Q: The target is methane monooxygenase regulatory protein B from Methylosinus trichosporium.

Target sequence: SSAHNAYNAGIMQKTGKAFADEFFAEENQVVHESNAVVLVLMKSDEIDAIIEDIVLKGGKAKNPSIVVEDKAGFWWIKADGAIEIDAAEAGELLGKPFSVYDLLINVSSTVGRAYTLGTKFTITSELMGLDRALTDI

Starting minibinder: MSFRELVFAMGDELREYAPDVELEYDYDEETDFATVIFRVAGREFEMHMNLRKPGPPEALRELYRRVLSAIRRAQ

The two are predicted to dock like this:
């Protein structure tokens, strides 16, 4: 089964208050500010190829702060400023039509402001007023 | 506990530190994405969760840390 099922099952087994206390413990005492954006993608052959060629090669050349981690069966992409993935580039890489919506069905979660513009999906730490993408998803 | 319930519990917890914390929660039935926005100290903190394919809870924990840090810096 997927990590989603384990996550939901674990949450459902605890009372809300007790889980919230445990969930927010210890780490909520650290005074630390981060503006890094986070994009969590599900693994698949297509997503793995996008990670290697578009994120780690193209994206990291434009934004050297990009880090990709394999955590709990997901790709965790972190970066200062912004992460941008162009679905048109993904289509060329994969040799088939690939829209921004094809990318979004593989997105598990984000931290930051997420939007689309044309064929590009972007997550940014900046307050830009361009956030129609995920409300339009 | 559902993701929505956890987010609202997070909001309740954060309001114990700063009563003026605002929470906006939106669920898009077409995409199954939830959008979570907290507002406090003149700042916005945003995340998204795919409720059909939710990831590990660490993204929500990261949002919590950022909001709490902003509260503490403003105090």

A: All structures and binding effects discussed here are computed predictions rather than measurements.

Q: Tighter or looser binding after the binder swaps p.Met49Ala and p.Lys53Leu?

A: Tighter, by prediction, so this becomes the parent sequence. On the binder's third strand, Met49 rests against target Ser109, which the smaller Ala49 only grazes. In the following loop, Leu53 keeps lysine's contact with target Met42 but loses its hydrogen bond to the backbone of target Ile105. The binder shifts, perhaps because less bulk lets the strand settle, though neither swap can be credited alone.

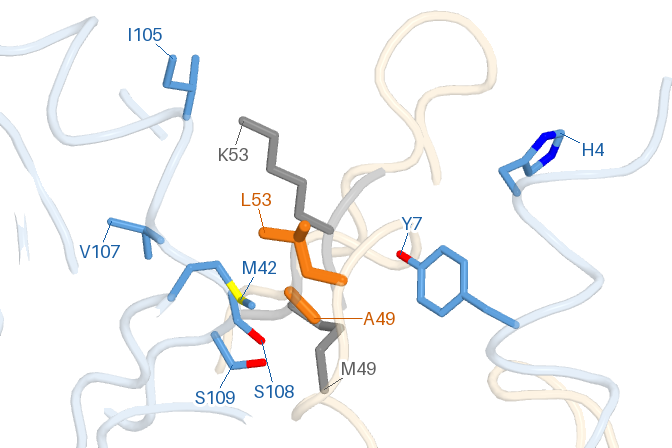
Swaps p.Met49Ala and p.Lys53Leu near target Met42, Ile105 and Ser109, with old side chains gray, new ones orange and target residues blue. The close-ups each come from a single predicted structure, whose polar contacts are dashed; the description keeps to bonds found in a majority of the models.

Q: If we introduce p.Leu6Ile and p.His48Thr, should we expect the binder to improve?

A: No, expect no meaningful change; the parent sequence stays. In the first helix, Ile6 trades target Phe23 for Ile11 while keeping Met12 and Phe19. On the third strand, Thr48 retains histidine's backbone hydrogen bonds with target Thr110. Similar nonpolar contacts and preserved strand pairing may explain the tie.

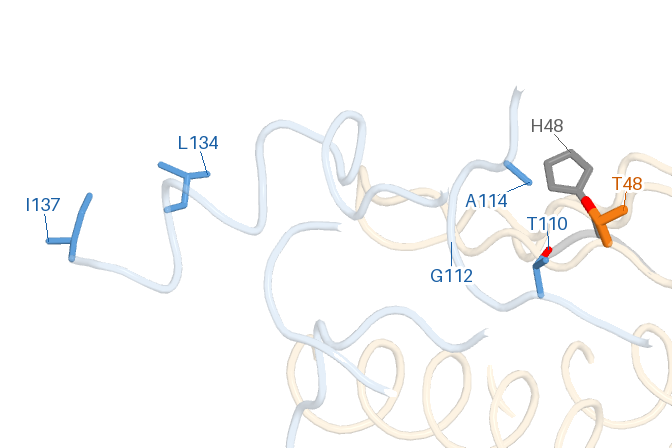
Swap p.His48Thr beside target Thr110, Gly112 and Ala114.

Q: Any binding penalty from pairing p.His48Thr with p.Leu14Phe?

A: Probably a penalty, the predictions suggest, so neither is kept. Binder Thr48 again pairs with target Thr110, and first-helix position 14 makes no consistent target contact as either residue. The larger phenylalanine might disturb the helix's seating, since binder Leu6 loses target Met12 and Phe19, and binder Met10 loses target Phe24.

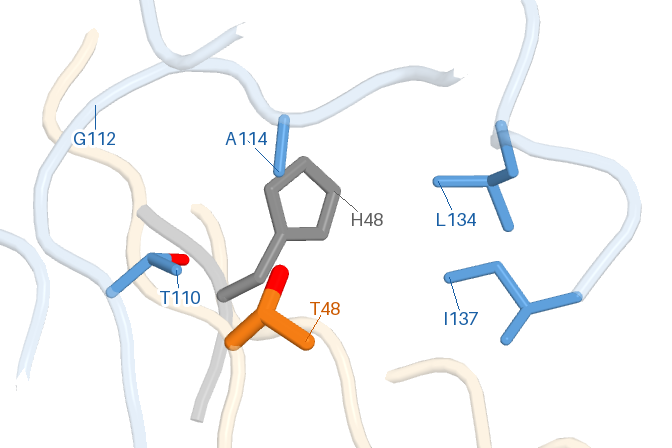
Swap p.His48Thr with target Thr110, Leu134 and Ile137.

Q: How would p.Asp32Gly and p.Pro57Glu change the interaction with the target?

A: They likely wouldn't change predicted binding, and the parent sequence stands. Gly32, on the second strand, gives up aspartate's hydrogen bond to target His4. In the second helix, Glu57 meets target Phe23, whereas proline meets Met12 and Phe19. Those old contacts seem replaceable as the binder repositions.

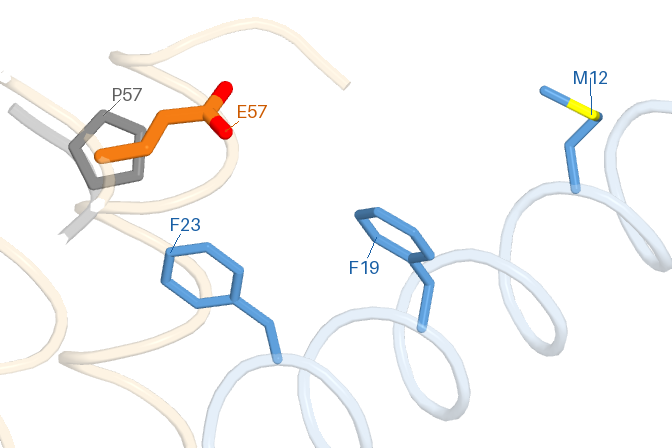
Swap p.Pro57Glu near target Met12, Phe19 and Phe23.

Q: Do p.Met1Val and p.Leu60Phe impair binding?

A: No; modelled binding is left intact, though neither is adopted. At the binder's tip, Val1 touches target Met12 but loses methionine's backbone hydrogen bond there and its contacts with target Gly16 and Ala20. Second-helix position 60 lies against target Phe23 either way, so an aromatic ring offers no evident advantage.

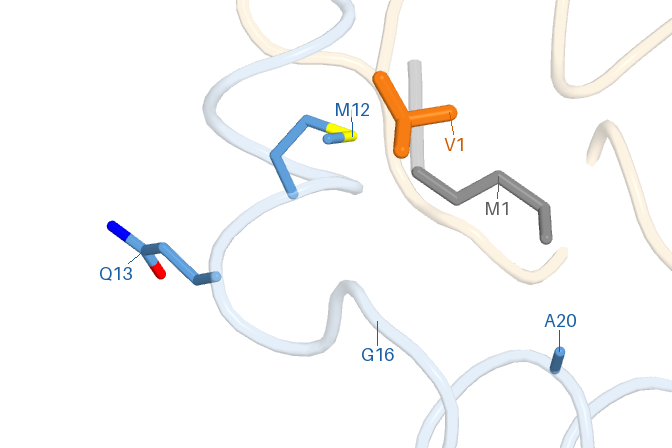
Swap p.Met1Val near target Met12, Gly16 and Ala20.

Q: Tighter or looser after p.Phe33Arg and p.His48Asn?

A: Slightly tighter in the prediction, and both join the parent sequence. Binder Asn48 keeps the backbone pairing with target Thr110 and adds a side-chain hydrogen bond, plausible for an amide beside a hydroxyl. On the second strand, Arg33 leaves phenylalanine's partner, target Ile137, and skims Leu104 and Ile105. Either swap could supply the small gain.

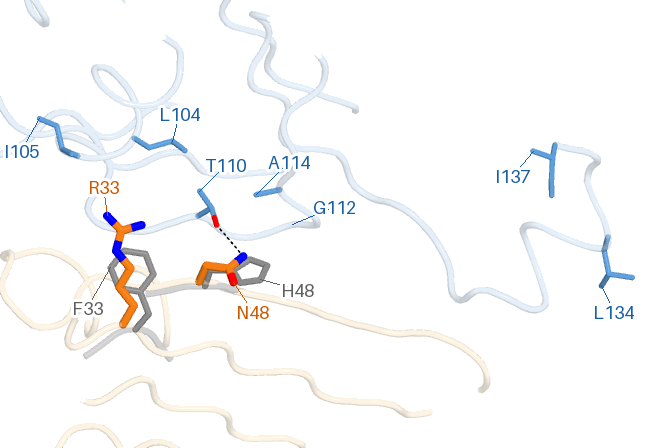
Swaps p.His48Asn and p.Phe33Arg with target Leu104, Ile105, Thr110 and Ile137.

Q: Should we expect improvement from p.Met47Phe and p.Pro56Asn?

A: No, expect about the same binding, so neither carries forward. Third-strand Phe47 keeps methionine's contact with target Val111 and adds Ser109. In the second helix, Asn56 hydrogen-bonds to target Asn8, Ser108 and Ser109, where proline merely brushes the serines. New hydrogen bonds may only repay the cost of displacing water.

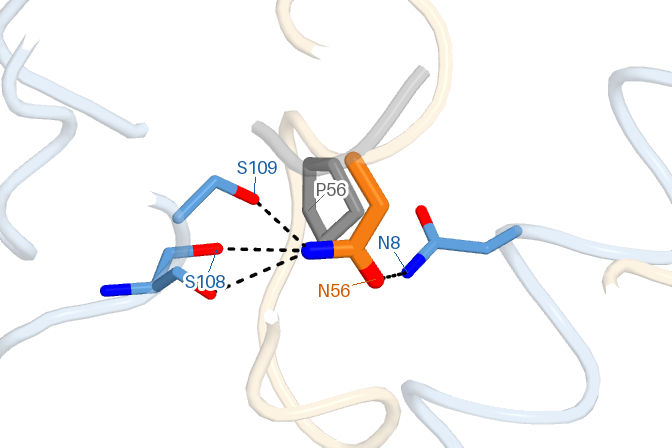
Swap p.Pro56Asn beside target Asn8, Ser108 and Ser109.

Q: Any penalty from p.Ala49Asn and p.Tyr64Val?

A: Yes, a slight predicted penalty, and both are dropped. Binder Asn49 replaces alanine's light touch with hydrogen bonds to target Asn8 and Ser109, but its neighbour Asn48 loses the side-chain bond to target Thr110. Second-helix Val64 keeps tyrosine's contact with target Phe24 and adds Phe23. Crowding at the strand or losing the aromatic ring could outweigh these additions.

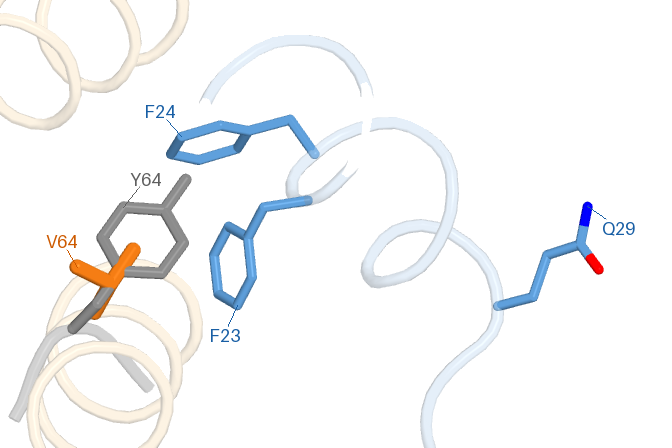
Swap p.Tyr64Val near target Phe23, Phe24 and Gln29.

Q: How would p.Gly42Ile and p.Glu46Leu change the interaction?

A: They are predicted to weaken it greatly, so the parent sequence stays. In a binder loop, Gly42 skims target Met128, while Ile42 presses against target Asp131. Third-strand Leu46 keeps the backbone bond to target Gly112 and lies against target Arg113. Possibly the loop needs glycine's flexibility, or glutamate's negative charge better suits that arginine's surroundings.

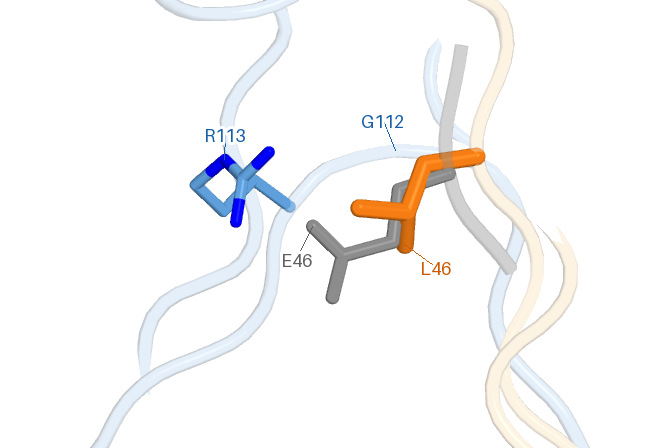
Swap p.Glu46Leu beside target Gly112 and Arg113.

Q: Do p.Leu6Ile and p.Ala49Leu impair binding?

A: Yes, computed binding is severely impaired, and neither is kept. Binder position 6 moves from target Phe19 to Ile11. Binder Leu49 pushes against target Tyr7 and Ser109, where alanine makes only glancing contact with Ser108 and Ser109. Since p.Leu6Ile is tolerated in an earlier pairing, bulk at 49 is the likelier cause.

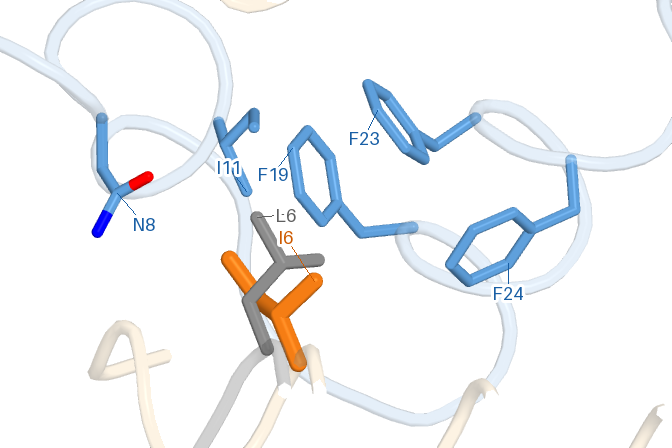
Swap p.Leu6Ile among target Ile11, Phe19 and Phe23.

Q: Tighter or looser after p.Leu53Lys and p.Arg66Ile?

A: Tighter, as modelled, making this the parent sequence. Restored binder Lys53 keeps leucine's contacts with target Met42 and Ser108 and regains the hydrogen bond to the Ile105 backbone. Second-helix Ile66 gives up arginine's hydrogen bond to target Ala36 and nestles against Ser34 and Ala36. A compact nonpolar side chain may suit these small residues, and binder Arg43 now hydrogen-bonds to target Ser34 and Asn35. The swaps' contributions can't be separated.

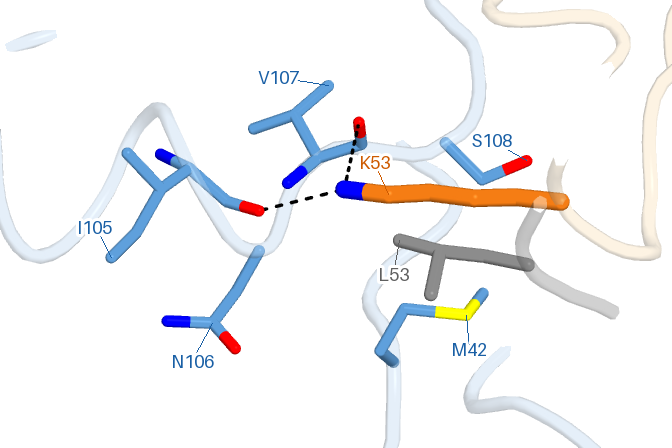
Swap p.Leu53Lys near target Met42, Ile105 and Ser108.

Q: If we introduce p.Arg65Trp and p.Ser69Trp, should the binder improve?

A: No, expect little change, leaving the parent sequence in place. In the second helix, Trp65 meets target Phe19, whereas arginine grazes Glu26. Binder Trp69 exchanges serine's hydrogen bonds to the backbone of target Val31 and Ser34 for contact with Phe19, Gln29, Glu33 and Ser34. The binder shifts and loses other contacts with the target's phenylalanines, which may cancel any gain.

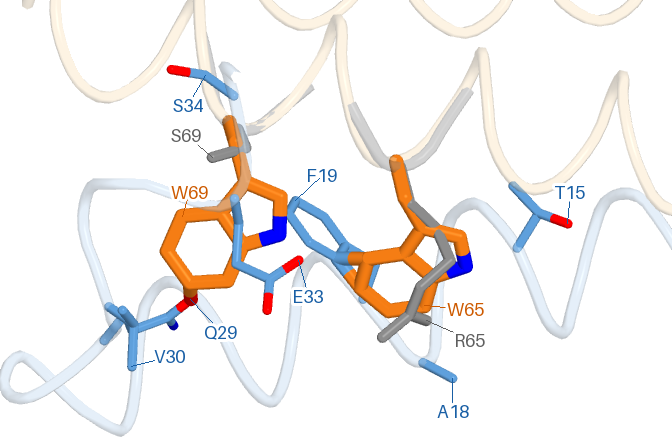
Swaps p.Arg65Trp and p.Ser69Trp near target Phe19, Gln29 and Ser34, with the old binder overlaid on the new pose.

Q: Any penalty from p.Met47Phe with p.Ile66Val?

A: None predicted, and no bonus either, so neither is adopted. Binder position 47 only skims target Thr110 and Val111 with either side chain. Binder Val66 keeps target Ser34 but loses Ala36, suggesting that a smaller branched residue suffices.

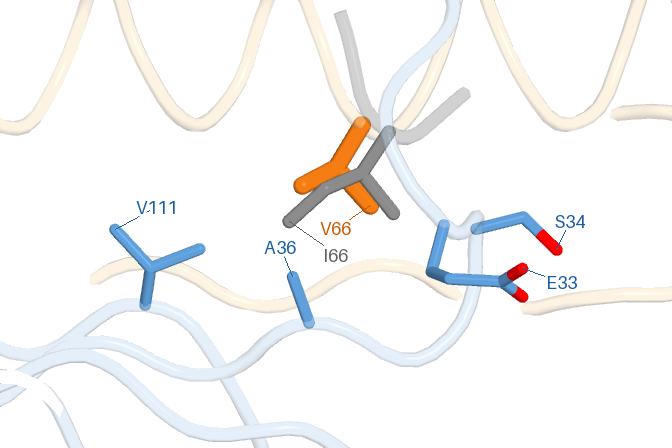
Swap p.Ile66Val beside target Ser34 and Ala36.

Q: How would p.Asn48Gln and p.Ala49Gln change the interaction?

A: They would sharply weaken it, by prediction, and both are discarded. Binder Gln48 preserves backbone pairing with target Thr110. Binder Gln49 reaches beyond alanine to touch target Tyr7 and hydrogen-bond with Ser108 and Ser109. However, the binder moves, and its Lys53 and Arg43 lose bonds to target Ile105 and Asn35, respectively. This again fits limited room at 49, though Gln48 may contribute.

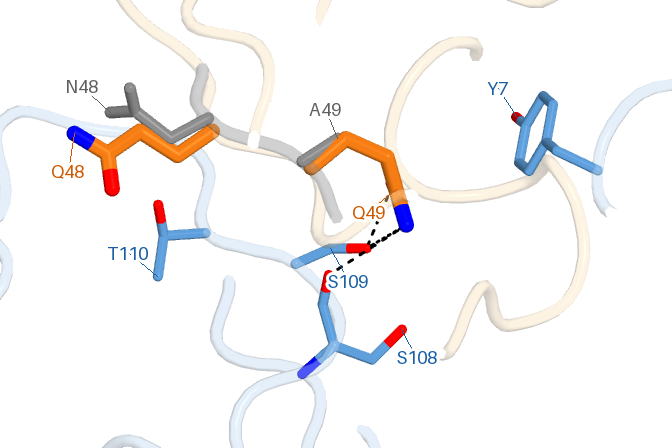
Swaps p.Asn48Gln and p.Ala49Gln with target Tyr7, Ser108, Ser109 and Thr110.

Q: Do p.Gly42Val and p.Lys53Glu impair binding?

A: Yes, predicted binding is impaired, so the parent sequence holds. Binder Val42 brushes target Leu127, where glycine has no lasting contact. Binder Glu53 touches target Phe74 and hydrogen-bonds to Ser108, but loses lysine's contacts with target Met42 and Ile105. Both lysine and leucine reach Met42, so that loss may matter, as may stiffening the glycine loop.

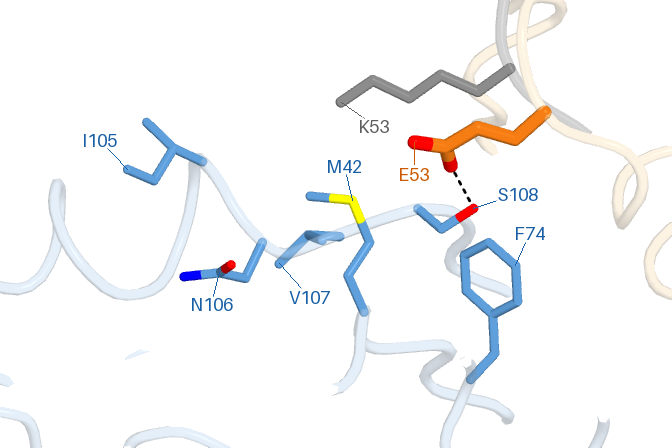
Swap p.Lys53Glu among target Met42, Phe74, Ile105 and Ser108.

Q: Tighter or looser after p.Phe45Ser and p.Tyr64Glu?

A: Far looser in the prediction, and neither is kept. Binder Glu64 touches target Phe19 instead of tyrosine's partners, Phe23 and Phe24, and a charge probably suits this oily patch poorly. Third-strand position 45 only trades faint contact with target Ser34 for Met128, so any harm from serine may arise within the binder's own fold.

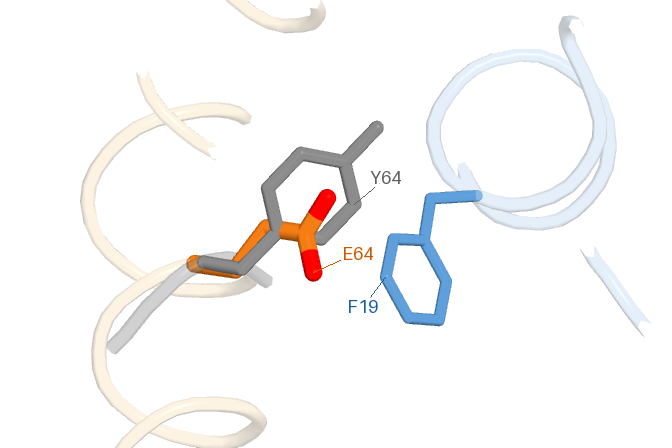
Swap p.Tyr64Glu near target Phe19, with the old binder overlaid on the new pose.

Q: Which design comes out best overall?

A: The one carrying p.Phe33Arg, p.His48Asn, p.Met49Ala and p.Arg66Ile, with Lys53 restored. It is predicted to bind far better than the starting design, with a confidently modelled interface.

Final sequence: MSFRELVFAMGDELREYAPDVELEYDYDEETDRATVIFRVAGREFEMNANLRKPGPPEALRELYRIVLSAIRRAQ

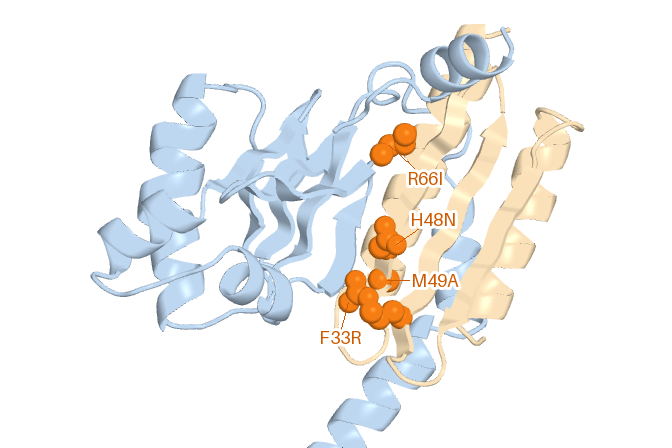
The whole final complex, with the target pale blue, the binder pale orange and side chains that differ from the start as orange spheres.

Q: What does this target want from a binder?

A: The predictions favor a strand whose positions 46, 48 and 50 pair backbone to backbone with target Gly112, Thr110 and Ser108. Binder position 48 accepts histidine, threonine or asparagine, while 49 appears to need a small side chain such as alanine.

They also favor nonpolar cover for target Phe19, Phe23 and Phe24, supplied by binder Leu6, Met10, Leu60 and Tyr64. Around that, the best design uses Lys53 to reach target Met42 and the Ile105 backbone, and a compact branched residue at 66 against target Ser34.

Because the swaps come in pairs, the cautions are inferences: avoid enlarging binder position 49, putting glutamate at 53 or 64, replacing Gly42 with a branched residue, or removing Phe45's ring or Glu46's charge. Extra hydrogen bonds and larger rings don't reliably improve predicted binding when existing contacts are lost along the way.